# Mutating a nanobody against a DUF2442 domain-containing protein

The target is a DUF2442 domain-containing protein from Acidobacteriota.

Target sequence: MIKIIEARALSPYRLYVKFSDGEEGEIDLSALAGQGVFAAWNDPEFFKRVHISSTGRSLEWGNLIDLCADSLYMSLTGQSPQELFPKLAHEGMRA

Starting nanobody, numbered sequentially along the chain: EVQLVESGGGLVQAGGSLRLSCAASGFPISMANVYWYRQAPGKEREWVAAILSGGSTNYADSVKGRFTISRDNSKNTVYLQMNSLKPEDTAVYYCNVLRLLPNGGAENYWGQGTQVTVSS

Here is the predicted structure of the unmutated complex.
Amino acid sequence: MIKIIEARALSPYRLYVKFSDGEEGEIDLSALAGQGVFAAWNDPEFFKRVHISSTGRSLEWGNLIDLCADSLYMSLTGQSPQELFPKLAHEGMRA
Amino acid sequence: EVQLVESGGGLVQAGGSLRLSCAASGFPISMANVYWYRQAPGKEREWVAAILSGGSTNYADSVKGRFTISRDNSKNTVYLQMNSLKPEDTAVYYCNVLRLLPNGGAENYWGQGTQVTVSS
Repeated sequence: MIKIIEARALSPYRLYVKFSDGEEGEIDLSALAGQGVFAAWNDPEFFKRVHISSTGRSLEWGNLIDLCADSLYMSLTGQSPQELFPKLAHEGMRA
Repeated sequence: EVQLVESGGGLVQAGGSLRLSCAASGFPISMANVYWYRQAPGKEREWVAAILSGGSTNYADSVKGRFTISRDNSKNTVYLQMNSLKPEDTAVYYCNVLRLLPNGGAENYWGQGTQVTVSS
């Protein structure tokens, strides 16, 4: 199971992340910014307070925003859910 | 194509219950943050409940203890169980899904809403 082992805010809506398998890089979250609960990121001090959850399975901002490790990994690497989870029943991908 | 369909709204007496559904197609709901919002006439849309991709749930203070959000991955659906309804819960309820895409993009989808009316 992939975990996040490092994360930090670089600039408004950009993160550096590193995963337990050695993948690392920058992720641009600007597409989410300003929408719904993500409007909280308009305060750059709030965006900077990102932290890794206790399980390493998500990044969290306060109580209303997370991004799961698998979603961040797909964003970084370009992999689709089918490529990342070949057994679609494993995580309940099927509707 | 991604679609969100809310259902389960209606007219109910104060103290009653309703269960709202947000059925998603085109992506796995388990990898997304799902939020319920509501908007009463003449008011701003307000957040009500969240089920985060990591499984944590959170609620606005005004609904805490009365509303329960849950997810059924086999049906790709998120539910909002609303108990002990009050007239001030009257609103159009929207589900909102946010997800990251492969290659760095993101999507923010809103359903069309389902009306909840609580009469006293």

All structures and binding effects described here come from computation rather than measurement.

## Round 1: E107Y

Compared with the starting design, E107Y is predicted to preserve affinity for the target. Neither glutamate nor tyrosine makes a steady target contact from this CDR3 position, which probably explains why exchanging a charge for an aromatic ring matters so little. The starting design remains the running best.

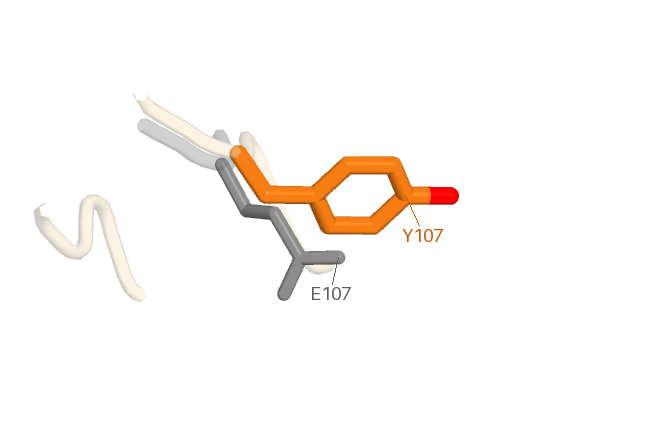
E107Y is shown with the old side chain in gray and the new in orange; target residues, blue in close-ups, are too distant to appear. Dashes in these pictures mark polar contacts in a single prediction; some don't hold up in repeat predictions, and the text doesn't count them.

## Round 2: Y35D and L52R

The Y35D/L52R variant is modelled to bind about as strongly as the running best. In CDR1, aspartate gives up the tyrosine's packing against target V37 and its hydrogen bond to the target's L64 backbone. In CDR2, arginine keeps contact with target D66 and trades L64 for V37 and F38. These changes may offset one another, and neither mutation is kept.

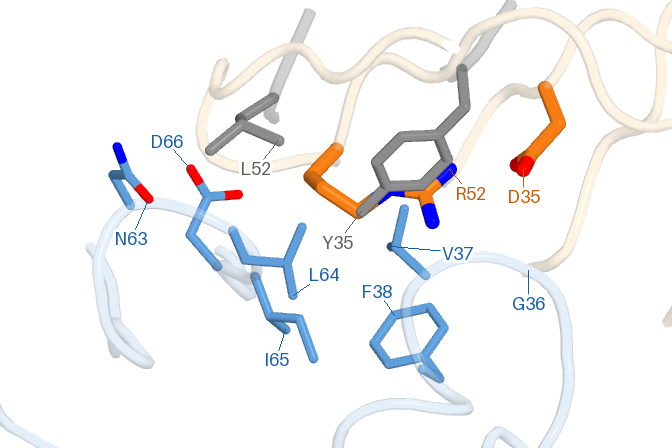
Y35D and L52R appear beside target G36 to F38 and N63 to D66.

## Round 3: S56K and N103G

Next to the running best, the S56K/N103G variant is predicted to bind the target better. S56 in CDR2 has no stable partner, whereas the longer, positively charged lysine forms a salt bridge with target E60. In CDR3, N103 only grazes the target, but glycine makes backbone-to-backbone hydrogen bonds with target M74 and S75. Either mutation could supply the gain, and both are carried forward.

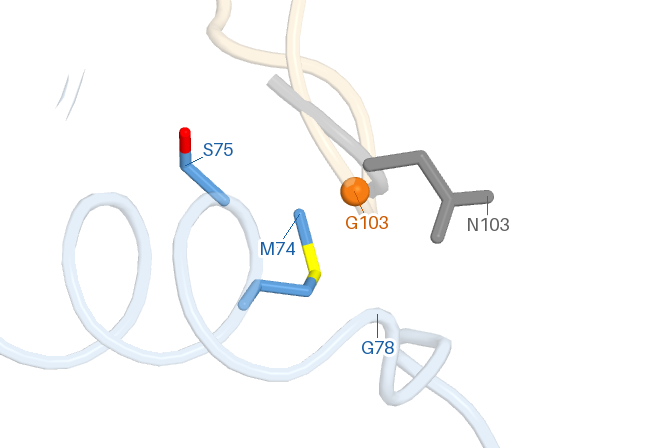
N103G is shown with target M74, S75 and G78.

## Round 4: L52R

In a word, the prediction for L52R is worse. Leucine lies against target L64, I65 and D66. Arginine adds a salt bridge to D66 and hydrogen bonds to the target backbone at N63 and L64, but the pose shifts, and binder S53 and G54 lose their hydrogen bonds to D66. That loss, absent in round 2, may outweigh the new bonds. Leucine stays.

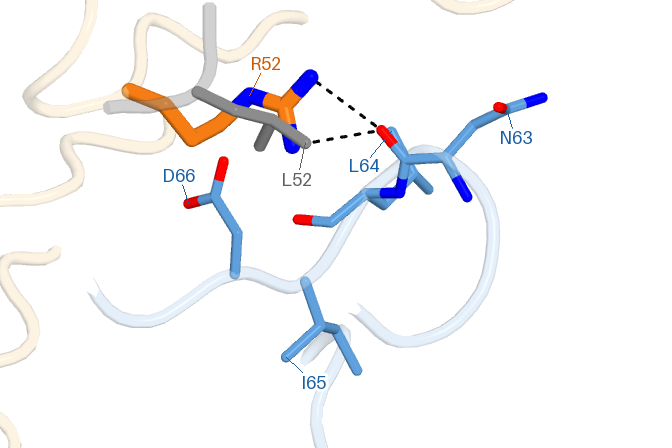
L52R appears alongside target N63 to D66.

## Round 5: A50L and G103Q

The expected effect of A50L with G103Q is weaker binding. The larger residue at CDR2 position 50 reaches target L64, while binder W47 and N58 lose contact with it. Glutamine at 103 lacks the glycine's backbone hydrogen bonds to target M74 and S75. Crowding around L64 and a looser CDR3 are both plausible causes, and the pair is discarded.

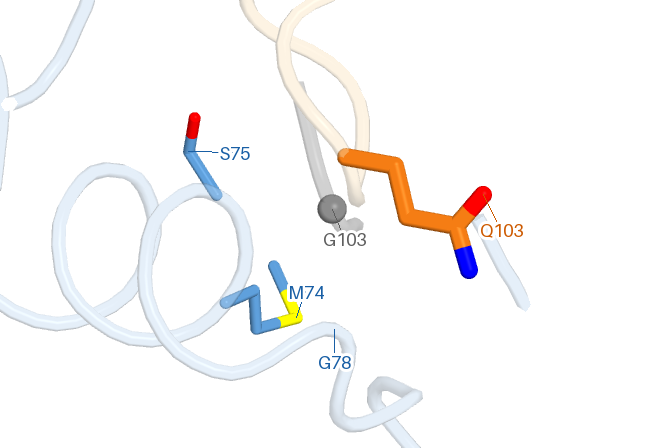
G103Q is shown near target M74, S75 and G78.

## Round 6: L100F and G105S

Compared with the running best, L100F with G105S is predicted to reduce affinity. L100 in CDR3 sits among target L29, L32, L67, S71, L72 and S75. Phenylalanine loses L29 and L32, the nanobody shifts, and binder P102 leaves target G78 and Q79. Position 105 stays peripheral. The leucine-rich patch may accommodate a rigid ring poorly, although the mutations are not separated. Neither is retained.

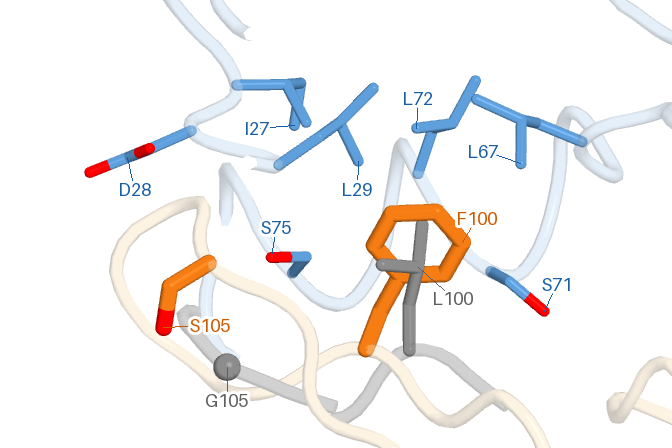
L100F and G105S appear with target residues including L29, L67, S71, L72 and S75.

## Round 7: N58R and L98F

The N58R/L98F variant is computed to bind less strongly than the running best. Arginine in CDR2 maintains contact with target L64 and adds a hydrogen bond to the N63 backbone. Phenylalanine in CDR3 meets target L32 and F38, just as leucine does. Binder P102 loses target S80, but the contacts offer no clear explanation. Both mutations are dropped.

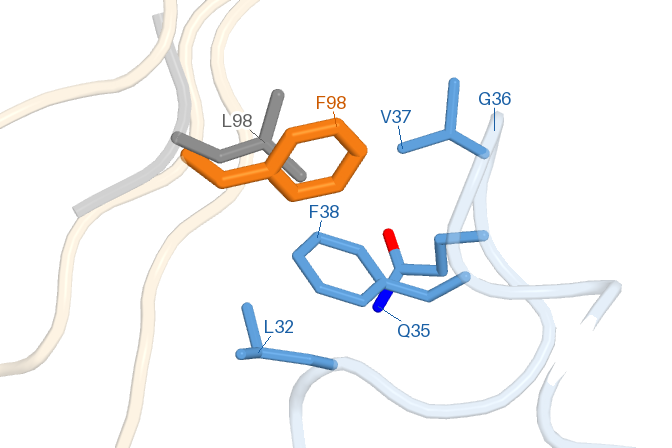
L98F is shown beside target L32 and Q35 to F38.

## Round 8: F27Y and S53Y

Next to the running best, the F27Y/S53Y variant is predicted to bind worse. CDR1 position 27 has no lasting target contact in either form. At CDR2 position 53, tyrosine replaces the serine's hydrogen bonds to target D66 with packing against C68. The pose moves, binder G54 also releases D66, and binder L100 loses target L29 and L32. Bulk at 53 is the likelier cause, and neither mutation is kept.

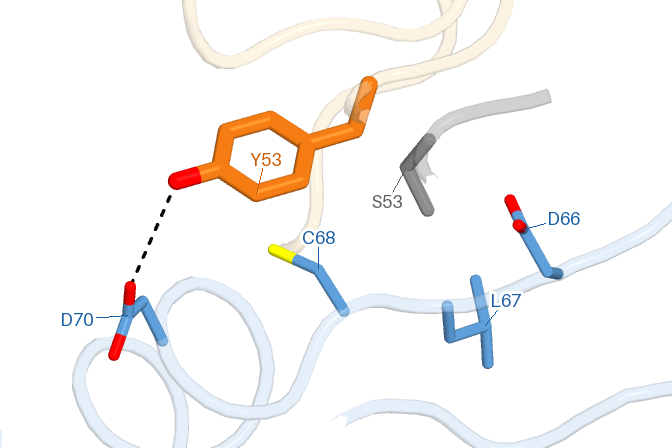
S53Y appears with target D66, L67, C68 and D70.

## Round 9: L52S and A106Y

Put briefly, the prediction for L52S with A106Y is far worse. In the running best, binder L52 covers target L64, I65 and D66, while A106 in CDR3 rests against target A31 and L32. The variant cannot be placed reliably on the target, so its contacts are unknown. Lost hydrophobic packing at 52 or excess bulk at 106 could be responsible. The running best stands.

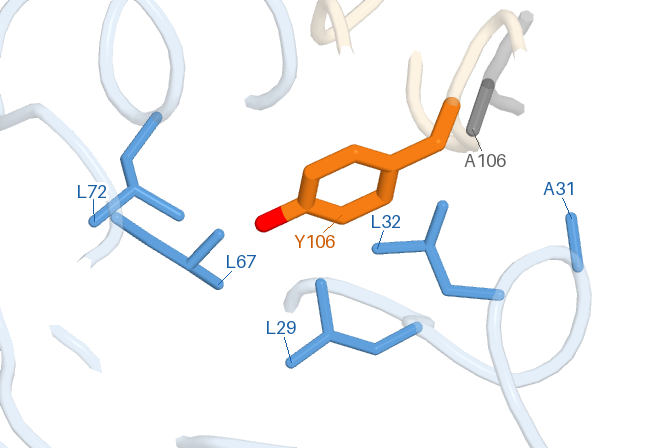
A106Y is shown with target L29, A31, L32, L67 and L72.

## Round 10: N33H

The expected effect of N33H is stronger binding. Asparagine at this CDR1 position hydrogen-bonds to the backbone of target D66, whereas histidine lies against target F38 and L67. Its ring plausibly offers these hydrophobic residues a better packing surface. Nearby contacts also rearrange: binder L52 reaches target V37 and binder S53 bonds to the target's C68 backbone, while binder Y35 loses its hydrogen bond to target L64. N33H joins the running best.

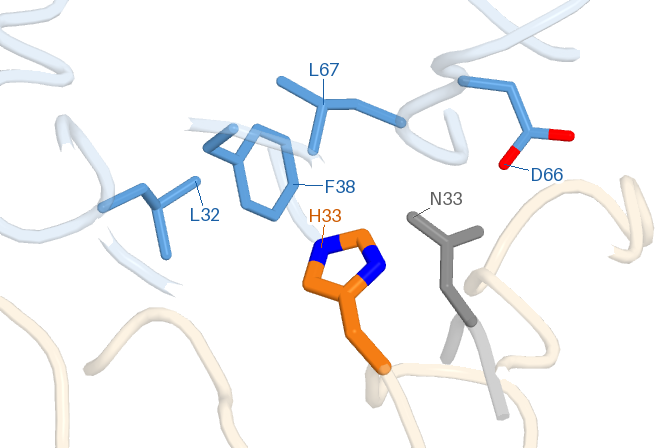
N33H appears among target L32, F38, D66 and L67.

## Round 11: S53G and G54V

Compared with the running best, S53G with G54V is predicted to reduce affinity sharply. Binder S53 hydrogen-bonds to the backbone of target C68, and the backbone of binder G54 bonds to target D66. No dependable binding pose emerges for the variant. Removing the serine hydroxyl, or forcing a branched valine into a glycine position, may disrupt this part of CDR2. Both mutations are rejected.

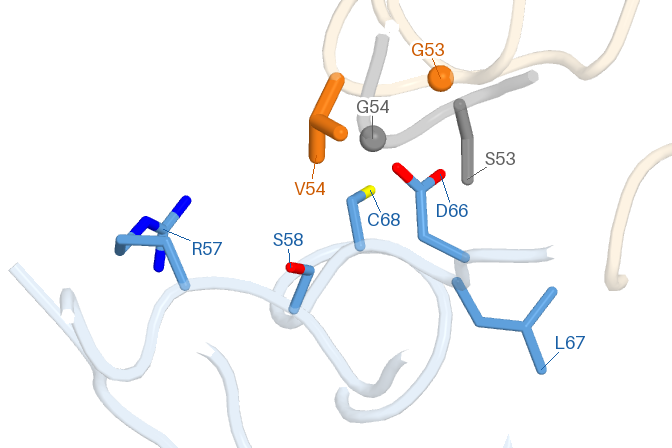
S53G and G54V are shown with target R57, S58 and D66 to C68.

## Round 12: L101G

The L101G variant is modelled to bind far less strongly than the running best. Both residues merely brush target M74 and S75, so local contacts do not explain the drop. Farther away, binder G55 and K56 lose backbone hydrogen bonds to target D66. Leucine may help hold CDR3 in a shape that flexible glycine cannot maintain, and it stays.

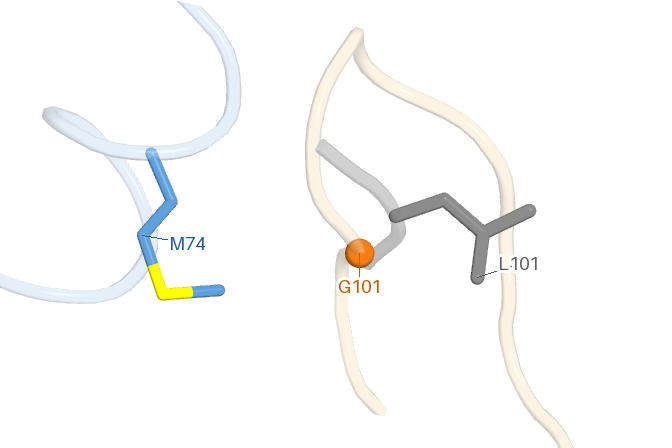
L101G appears next to target M74.

## Round 13: H33E and L52M

Next to the running best, the H33E/L52M variant is predicted to bind better. Glutamate retains the histidine's packing against target F38 and L67, so those contacts do not require a ring. Methionine keeps target V37 and I65 and adds F38 and D66, while binder G54 gains a backbone-to-backbone hydrogen bond with D66. The reach of the flexible methionine may help, though its contribution is not isolated. Both mutations are carried forward.

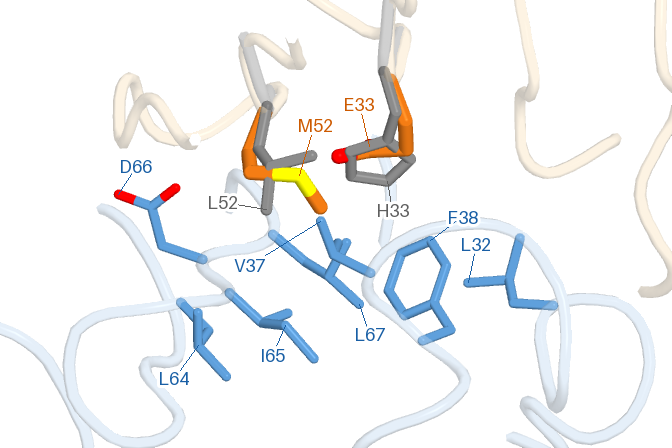
H33E and L52M are shown with target residues including V37, F38, I65, D66 and L67.

## Round 14: M31L and S53Y

In short, the computed outcome of M31L with S53Y is far worse. M31 in CDR1 spans target D70, S71, M74 and F85, but leucine keeps only F85. Tyrosine at 53 hydrogen-bonds to target R57 instead of the C68 backbone, and binder E33 loses target F38. The result is consistent with round 8 in disfavoring tyrosine here, although the lost methionine contacts could matter as much. Neither mutation is adopted.

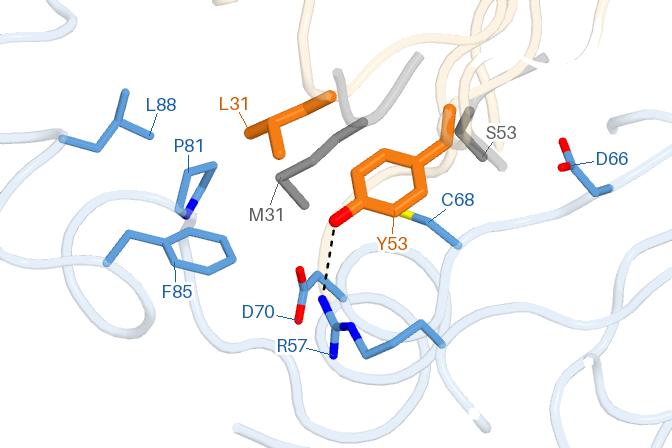
M31L and S53Y appear with target residues including R57, C68, D70 and F85.

## Round 15: G54L and N108D

The expected effect of G54L with N108D is much weaker binding. Leucine touches target S58, D66 and C68, but the backbone hydrogen bonds from binder positions 54, 55 and 56 to D66 disappear. In CDR3, aspartate loses the asparagine's hydrogen bond to target Q35. Added packing seems a poor substitute for these polar contacts, and the running best is unchanged.

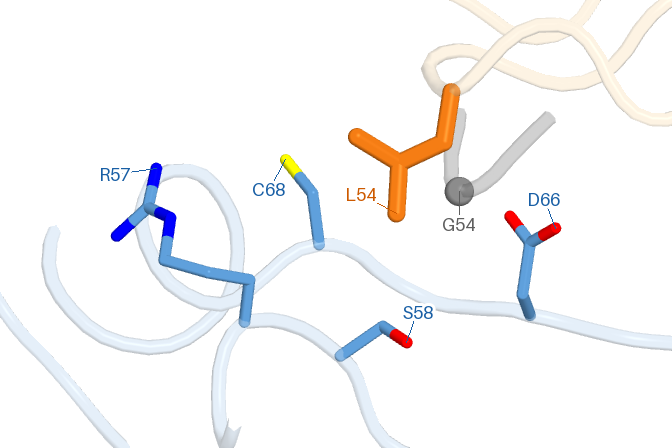
G54L is shown beside target R57, S58, D66 and C68.

## Round 16: N58Q and G103N

Compared with the running best, N58Q with G103N is predicted to leave affinity about the same. Glutamine preserves the contacts with target V37 and L64 and adds a hydrogen bond to the N63 backbone. Asparagine at 103 keeps the backbone bonds to target M74 and S75, so glycine is not essential for them, and also bonds to target G78. The extra bonds bring no evident benefit, and neither mutation is kept.

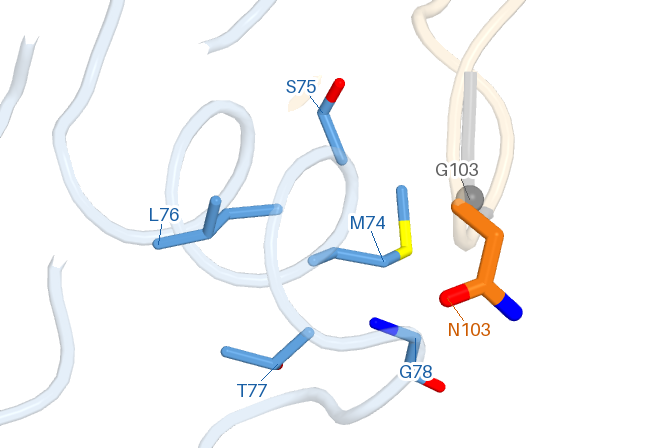
G103N appears alongside target M74 to G78.

## What the target wants from a binder

The overall best design comes from round 13. It carries N33E, L52M, S56K and N103G, and is predicted to bind far better than the starting nanobody.

Final sequence: EVQLVESGGGLVQAGGSLRLSCAASGFPISMAEVYWYRQAPGKEREWVAAIMSGGKTNYADSVKGRFTISRDNSKNTVYLQMNSLKPEDTAVYYCNVLRLLPGGGAENYWGQGTQVTVSS

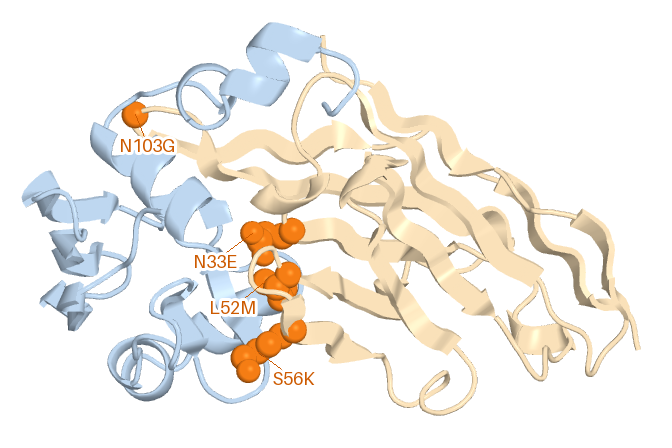
The final complex shows the target in pale blue, the binder in pale orange and the mutated side chains as orange spheres.

The predictions favor small residues at binder positions 53 to 55, where serine bonds to the backbone of target C68 and the glycines present their own backbones to target D66. Lysine at 56, near target E60, belongs to an improving pair. Around target V37, F38 and L67, they favor side chains able to reach and pack: histidine or glutamate at binder position 33 and, alongside that glutamate, methionine at 52.

Elsewhere, the predictions support keeping binder M31 against target M74 and F85, leucines at 98 and 100 on the hydrophobic surface around target L32, and binder N108 beside target Q35. The CDR3 backbone should remain able to bond with target M74 and S75, as glycine or asparagine at 103 allows.

They disfavor glycine at 101, despite that position's slight contact, and arginine introduced alone at 52. Bulky residues at 53 or 54 and aromatic rings at 98, 100 or 106 also appear best avoided, although that evidence comes only from paired mutations.